Researcher: The target is a nitroreductase family deazaflavin-dependent oxidoreductase from Microbispora: MARRSRLFNLAIKCICDWHVRTYRRTGGRRPATMRGIPVLLLTTRGRRTGLPRTRPVGYGRDGRRFVVIASNGGDDATPAWWLNLRHDPVAEIEVGGAGGLTALKVRAVEATGEEYERLWRMMSRRHPVYEGYKGMTPRHIPVVVLDPLDALPA

The starting design is an 88-residue minibinder: SDREIERRIAELLYRLLRRLIEGNTDAATVREIYELIAQIDALLEEAERRGIDVDEFREDLVRLIDSGDYSDEQQRRLEELFAYILMQ

Structure prediction before any mutation:
Amino acid sequence: MARRSRLFNLAIKCICDWHVRTYRRTGGRRPATMRGIPVLLLTTRGRRTGLPRTRPVGYGRDGRRFVVIASNGGDDATPAWWLNLRHDPVAEIEVGGAGGLTALKVRAVEATGEEYERLWRMMSRRHPVYEGYKGMTPRHIPVVVLDPLDALPA
Amino acid sequence: SDREIERRIAELLYRLLRRLIEGNTDAATVREIYELIAQIDALLEEAERRGIDVDEFREDLVRLIDSGDYSDEQQRRLEELFAYILMQ
């Protein structure tokens, strides 16, 4: 579905609200994945409003770093969270684990060149859906690295 | 009122959600799904004509979803549907 209806966009907003509330309430245990892809909550500052905006995003790990794909499900539009990160690259993530929900400050950096190719392969090998999204849009799909600013627990 | 339109949208969306996760594929269920979609579209169009910001109904819908009673299969279908929509 390349074009989104008013109903579909409304559904997306409602489902995001439900997901964020439930994820926080359960310590990240539910929903832990989207289509088999592990999920974190990403909080960015709204570019226009300055207000925090939180949504679930699928992620992968690259050592201590978190990797997210600005695919927007293959839509031609750039996801709002990436636009927000381009304006203010400092963000917060909440991620579930054995000890419950962990909140981390991160800095977003767009992967380019060889790093882009490596991370894209890593993510798409684990989750082939990303190759499907790439075929749905002529837009370049950014690979975004979320680098923790806080010391990670040992 | 603005609040009545918002509540109606939330209620219809919840009914649509319930039908989608029930797993029924009979013709009557499919017909009701299309009728619900049409009703929701009409209310969204009416809200737009009146200049009503419908963002506040989202909390109503979340409360309805949270209060629902789901079988294990319905819960699985709910999560699969939401993942599909969010990943599209």

How does it sit?

Modeller: Its four helices meet the target helix running from Arg6 to Arg25. Nonpolar side chains cover target Leu7, Leu10, Cys14, Ile15 and Trp18, with salt bridges alongside, while the binder's C-terminal end reaches target Met34 and Tyr133. These structures and all the binding effects, however plausible, are predictions rather than measurements.

Researcher: With that as the parent sequence, what do E79Q and F82Y do?

Modeller: Binder Glu79 pairs with target Arg30, and Phe82 rests on target Ile15 and Trp18. The step is predicted to be strongly deleterious, leaving no reliable pose. Losing a charge or burying a hydroxyl could be responsible.

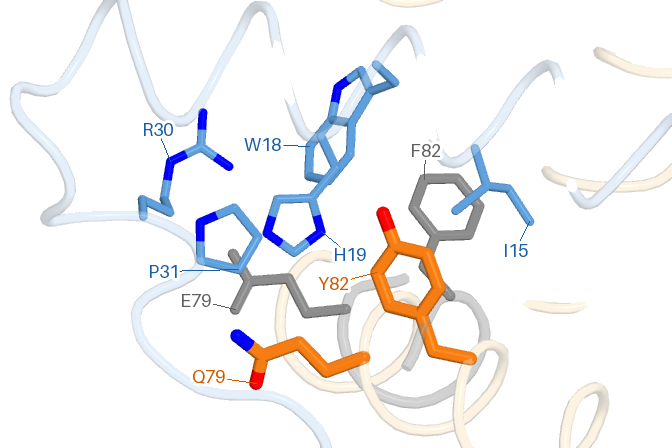
E79Q and F82Y overlaid on the parent pose near target Ile15, Trp18 and Arg30, with old side chains gray, new ones orange and target residues blue. Each close-up shows one of several predicted models, with close polar atoms joined by dashes; the text goes by what most predictions agree on, which may be fewer bonds.

Researcher: What about R58L?

Modeller: Binder Arg58 lies along target Lys13 and Cys14 and forms a salt bridge with Asp17. The swap is computed to be highly unfavorable, and the binder's placement becomes uncertain. Leucine probably cannot make up for the missing charge pair.

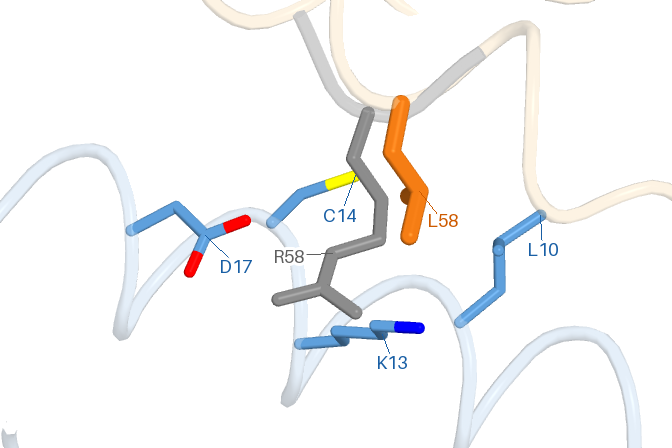
R58L beside target Lys13, Cys14 and Asp17.

Researcher: And D55E with L86V?

Modeller: Binder Asp55 pairs with target Lys13, while Leu86 touches target Ile15 and Met34. This variant is far inferior by the score and has no dependable pose. Both swaps preserve chemistry but alter reach, which may matter at either site.

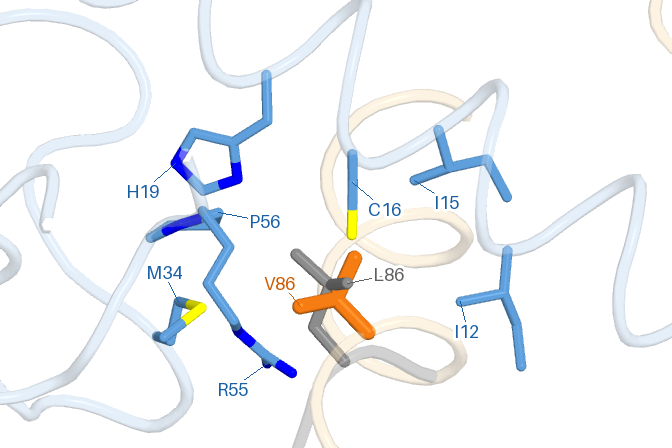
L86V near target Ile15, Cys16 and Met34.

Researcher: How do F57M and E79R fare?

Modeller: Binder Phe57 covers target Leu10 and Cys14, and Glu79 bridges to target Arg30. Together the swaps are predicted to be severely damaging. No clear pose emerges; repulsion between the arginines is plausible, but the methionine could also contribute.

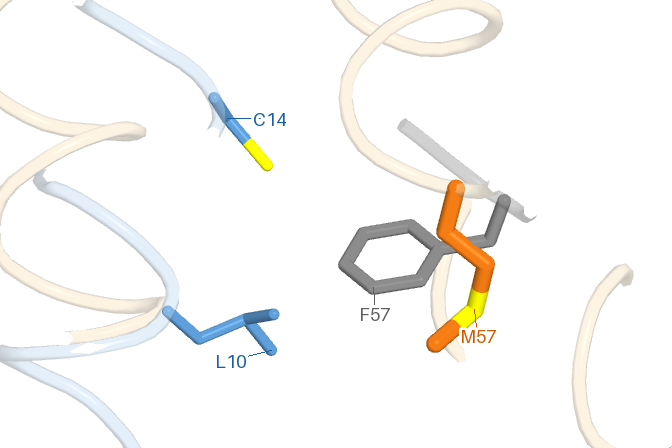
F57M overlaid on the parent pose by target Leu10 and Cys14.

Researcher: What happens with V62L?

Modeller: Binder Val62 nestles among target Asp17, Trp18 and Arg21. Leucine is computed to be unfavorable, with its contacts unresolved. The space may suit only a compact side chain.

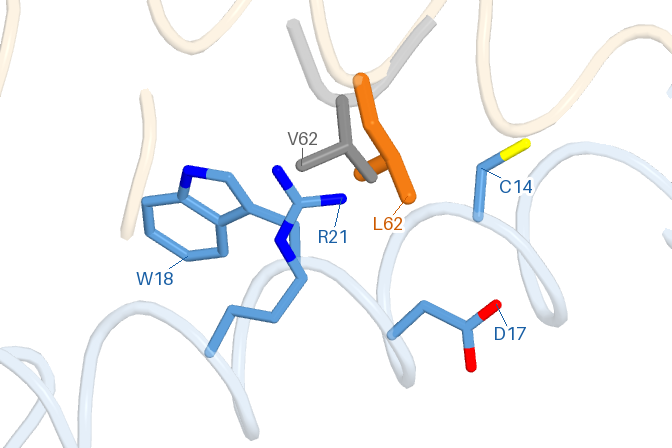
V62L among target Asp17, Trp18 and Arg21.

Researcher: And next door, R63W?

Modeller: Binder Arg63 only grazes target Arg21. The swap is predicted to be deleterious. There is no trustworthy pose, and so faint an original contact does not explain the result.

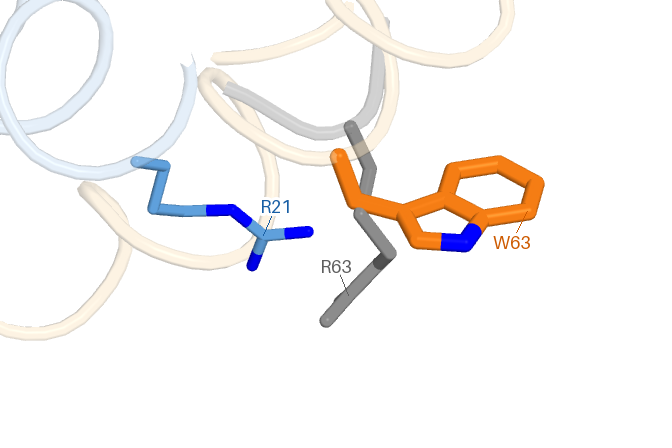
R63W beside target Arg21.

Researcher: What does V62E do?

Modeller: It replaces the same valine against target Asp17, Trp18 and Arg21, and is far inferior by the score. The arrangement is uncertain, but glutamate would bring both extra length and a negative charge near target Asp17.

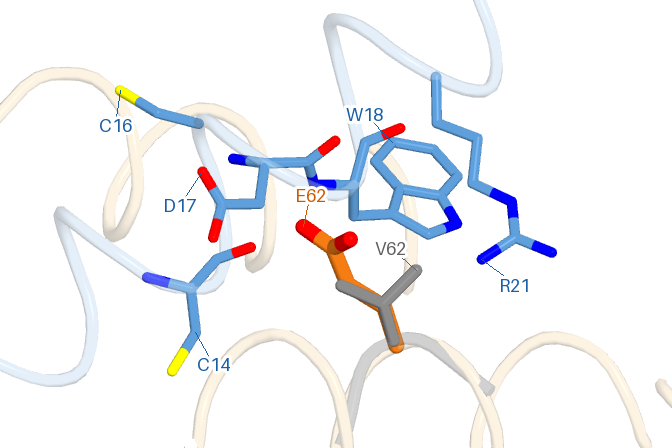
V62E overlaid on the parent pose near target Asp17, Trp18 and Arg21.

Researcher: How about R58N with L86V?

Modeller: Binder Arg58 pairs with target Asp17, and Leu86 meets target Ile15 and Met34. This step is computed to be very unfavorable, yielding no convincing pose. Lost charge, reduced nonpolar contact or both could account for it.

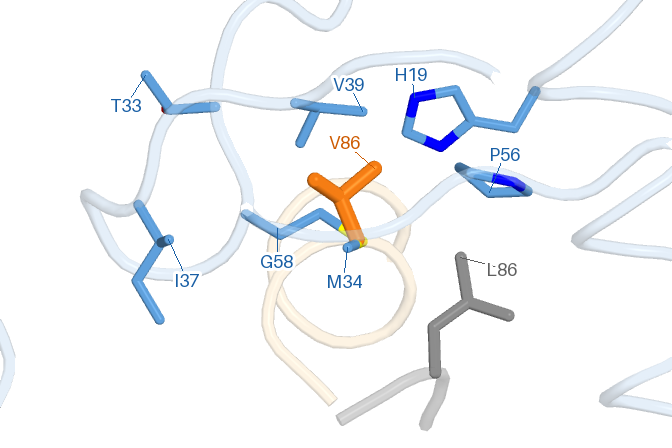
L86V overlaid on the parent pose near target His19, Met34 and Pro56.

Researcher: And L86K alone?

Modeller: Binder Leu86 occupies that nonpolar patch at target Ile15 and Met34. Lysine is predicted to be severely damaging. Its placement is unresolved, but burying a charge there is probably costly.

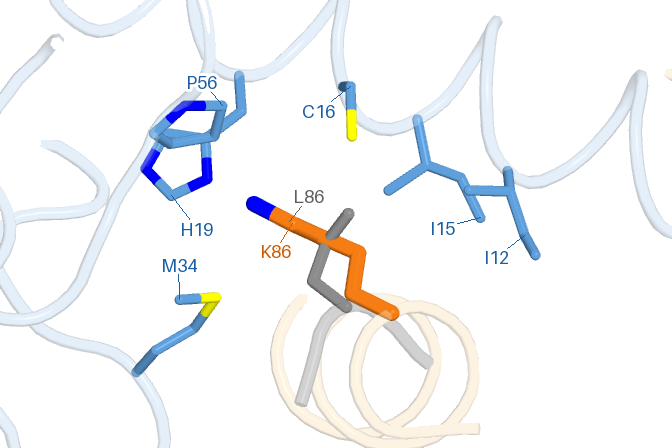
L86K near target Ile15, Cys16 and Met34.

Researcher: What about M87K?

Modeller: Binder Met87 touches target Met34, Arg35 and Tyr133, with a backbone hydrogen bond to the tyrosine. The swap is predicted to be neutral, so the starting design remains the parent sequence. Lys87 instead meets target Asn72, Gly73 and Asp75, forming a salt bridge with the last. Binder Glu80 gains a bridge to target Arg35 while Glu79 loses its own, so gains and losses may cancel.

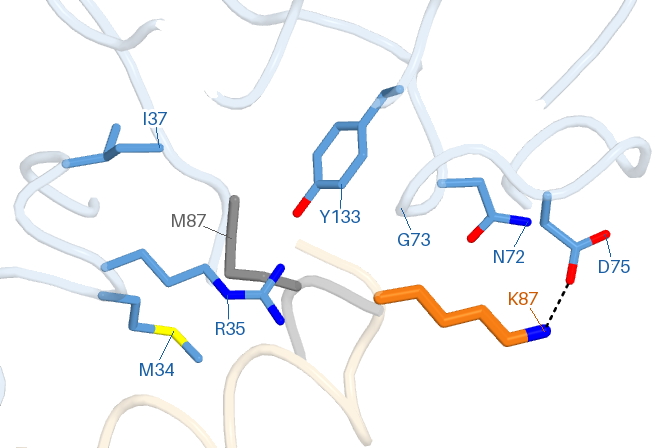
M87K among target Met34, Asn72, Asp75 and Tyr133.

Researcher: What does L13M do?

Modeller: Binder Leu13, in the first helix, rests on target Leu10. Methionine is predicted to be beneficial and enters the parent sequence. It touches target Leu7, Leu10 and Ala11, suggesting that its longer, flexible chain fits this nonpolar surface better. Elsewhere, binder Leu78 gains target Trp18 and Leu86 gains target Cys16, although Met87 loses its hydrogen bond to target Tyr133.

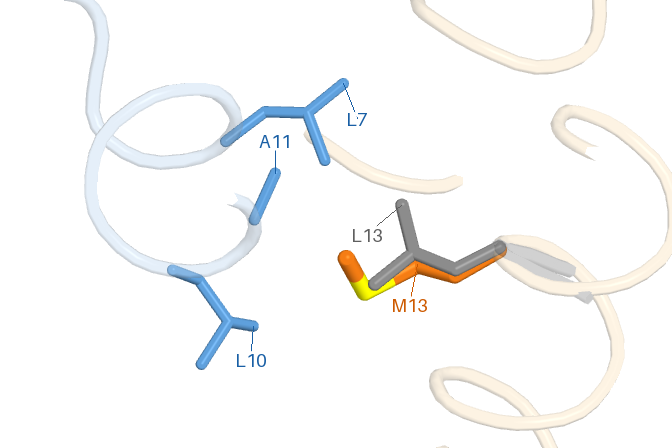
L13M beside target Leu7, Leu10 and Ala11.

Researcher: On that background, what about R58I?

Modeller: Binder Arg58 still spans target Lys13, Cys14 and Asp17. Isoleucine is computed to be highly unfavorable, without a settled pose. As with leucine, the missing salt bridge is a likely cause.

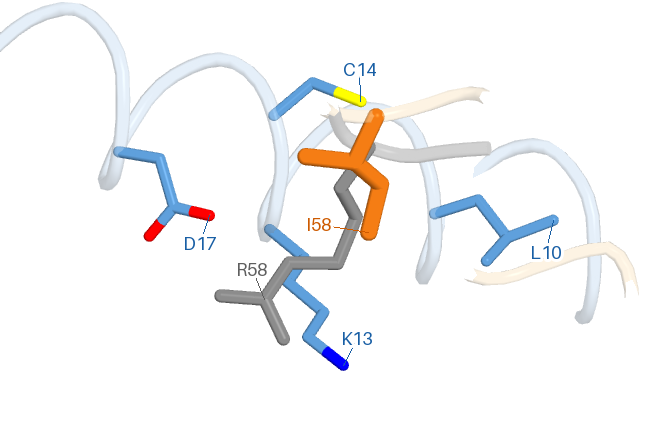
R58I near target Lys13, Cys14 and Asp17.

Researcher: And D41H?

Modeller: Binder Asp41, in the second helix, just brushes target Leu7. The variant is far inferior by the score. It cannot be placed reliably, and the contacts offer no explanation.

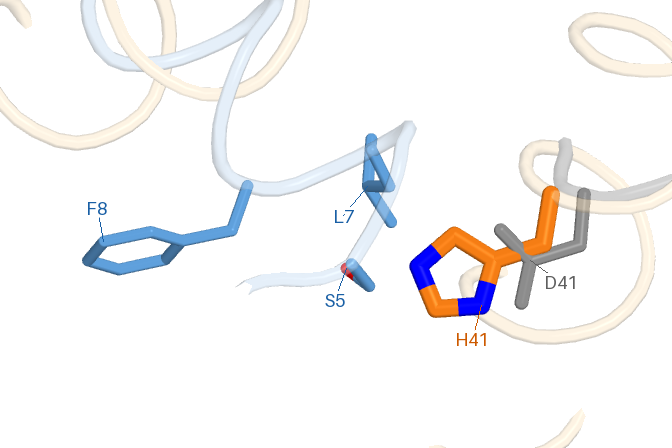
D41H overlaid on the parent pose by target Ser5, Leu7 and Phe8.

Researcher: How do M13L and M87R fare together?

Modeller: Binder Met13 covers target Leu7, Leu10 and Ala11, and Met87 lies against target Met34, Arg35 and Tyr133. The step is predicted to be deleterious. Leu13 only skims target Leu7 and Leu10, and Arg87 hardly reaches target Asn72 and Gly73. Looser packing at either position may be the cost.

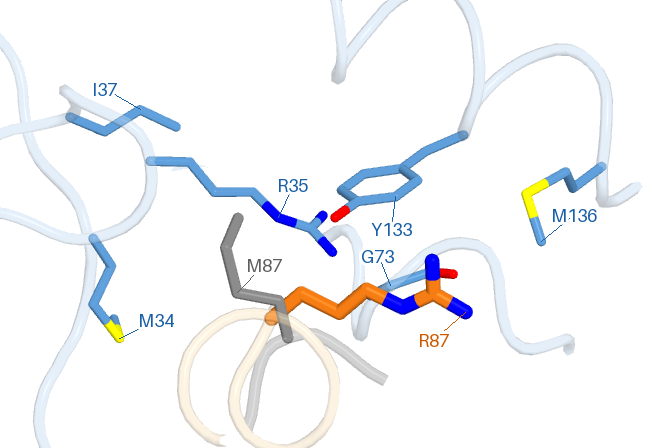
M87R near target Met34, Arg35, Gly73 and Tyr133.

Researcher: What about I85W?

Modeller: Binder Ile85 fits against target Phe8, Ile12 and Ile15. Tryptophan is computed to be unfavorable. It trades target Ile12 for Ala11, while binder Leu78 loses target Trp18 and Gln88 loses target Phe8. The bulky ring may displace the fourth helix.

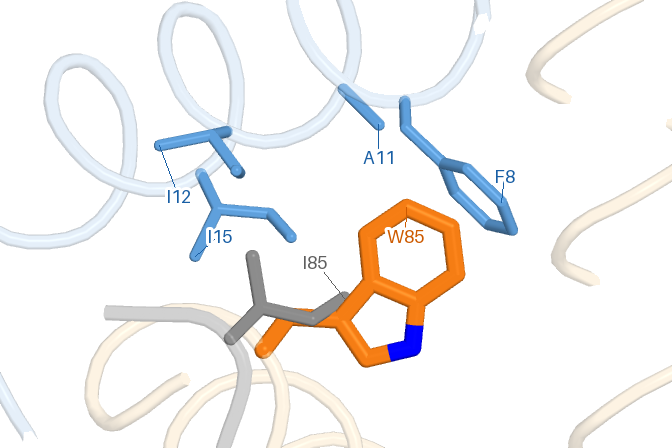
I85W among target Phe8, Ala11, Ile12 and Ile15.

Researcher: And R58L with E59S?

Modeller: Binder Arg58 and Glu59 pair with target Asp17 and Arg21, respectively. The combination is predicted to be severely damaging, with no credible pose. Neither salt bridge can form, but R58L was already very costly alone, so serine's share is unknown.

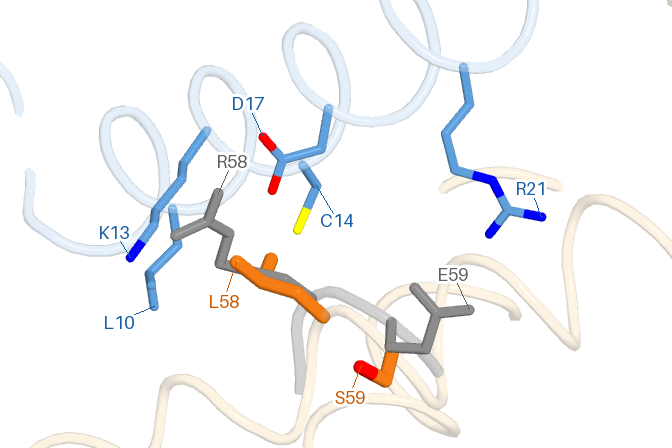
R58L and E59S near target Lys13, Asp17 and Arg21.

Researcher: What do Q75R and A83G do?

Modeller: Binder Gln75 lightly contacts target Arg30, and Ala83 rests on target Met34. The pair is superior by the score, and both join the parent sequence. Arg75 sits near the like-charged target Arg30, and Gly83 only grazes target Met34 and Arg35, which hardly explains the gain. However, binder Glu79, Tyr84 and Met87 pick up target Pro31, Arg35 and Ile37, respectively. The helix may settle closer, though neither swap can be credited alone.

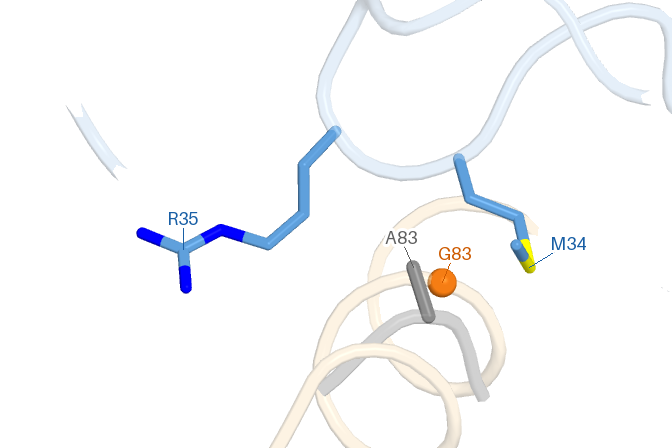
A83G beside target Met34 and Arg35.

Researcher: And F57L?

Modeller: In the current parent sequence, binder Phe57 has no consistent target contact. Leucine is predicted to be advantageous and is kept. It rests on target Leu10, perhaps because the smaller side chain fits there more easily.

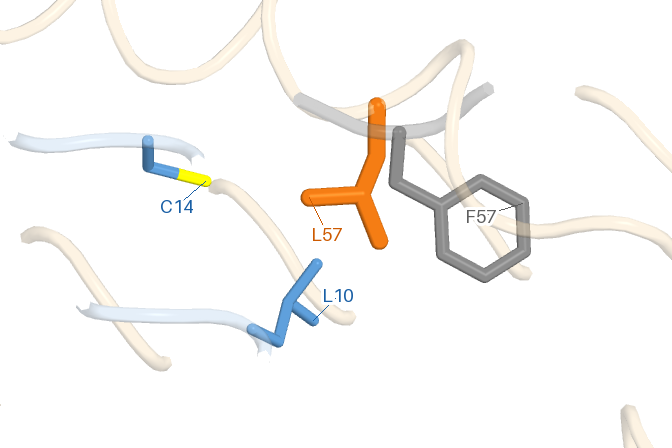
F57L near target Leu10 and Cys14.

Researcher: Which design ranks highest overall?

Modeller: The one carrying L13M, F57L, Q75R and A83G, which has a confidently predicted interface and is far superior to the start by the score: SDREIERRIAELMYRLLRRLIEGNTDAATVREIYELIAQIDALLEEAERRGIDVDELREDLVRLIDSGDYSDEQRRRLEELFGYILMQ

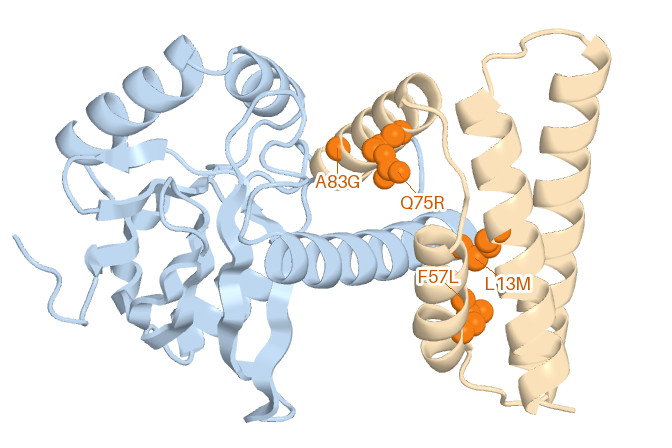
The final complex, with the target pale blue, the binder pale orange and side chains that differ from the start as orange spheres.

Researcher: So what does this target want from a binder?

Modeller: The predictions favor close nonpolar coverage of its helix: binder Met13 and Leu57 around target Leu10, compact Val62 against target Trp18, and Phe82, Ile85 and Leu86 around target Ile15. Beside that surface, they favor binder Arg58 paired with target Asp17. The best design also retains binder Glu59, Asp66 and Glu79 opposite target arginines, though none was changed alone. Binder Arg75 and Gly83 are favored as a pair, and position 87 tolerates lysine.

The predictions argue against removing the charge at binder position 58, adding one at 62 or 86, or enlarging 62 or 85. They also disfavor His41 and Trp63 in the binder, so even positions with little target contact are not necessarily free to change.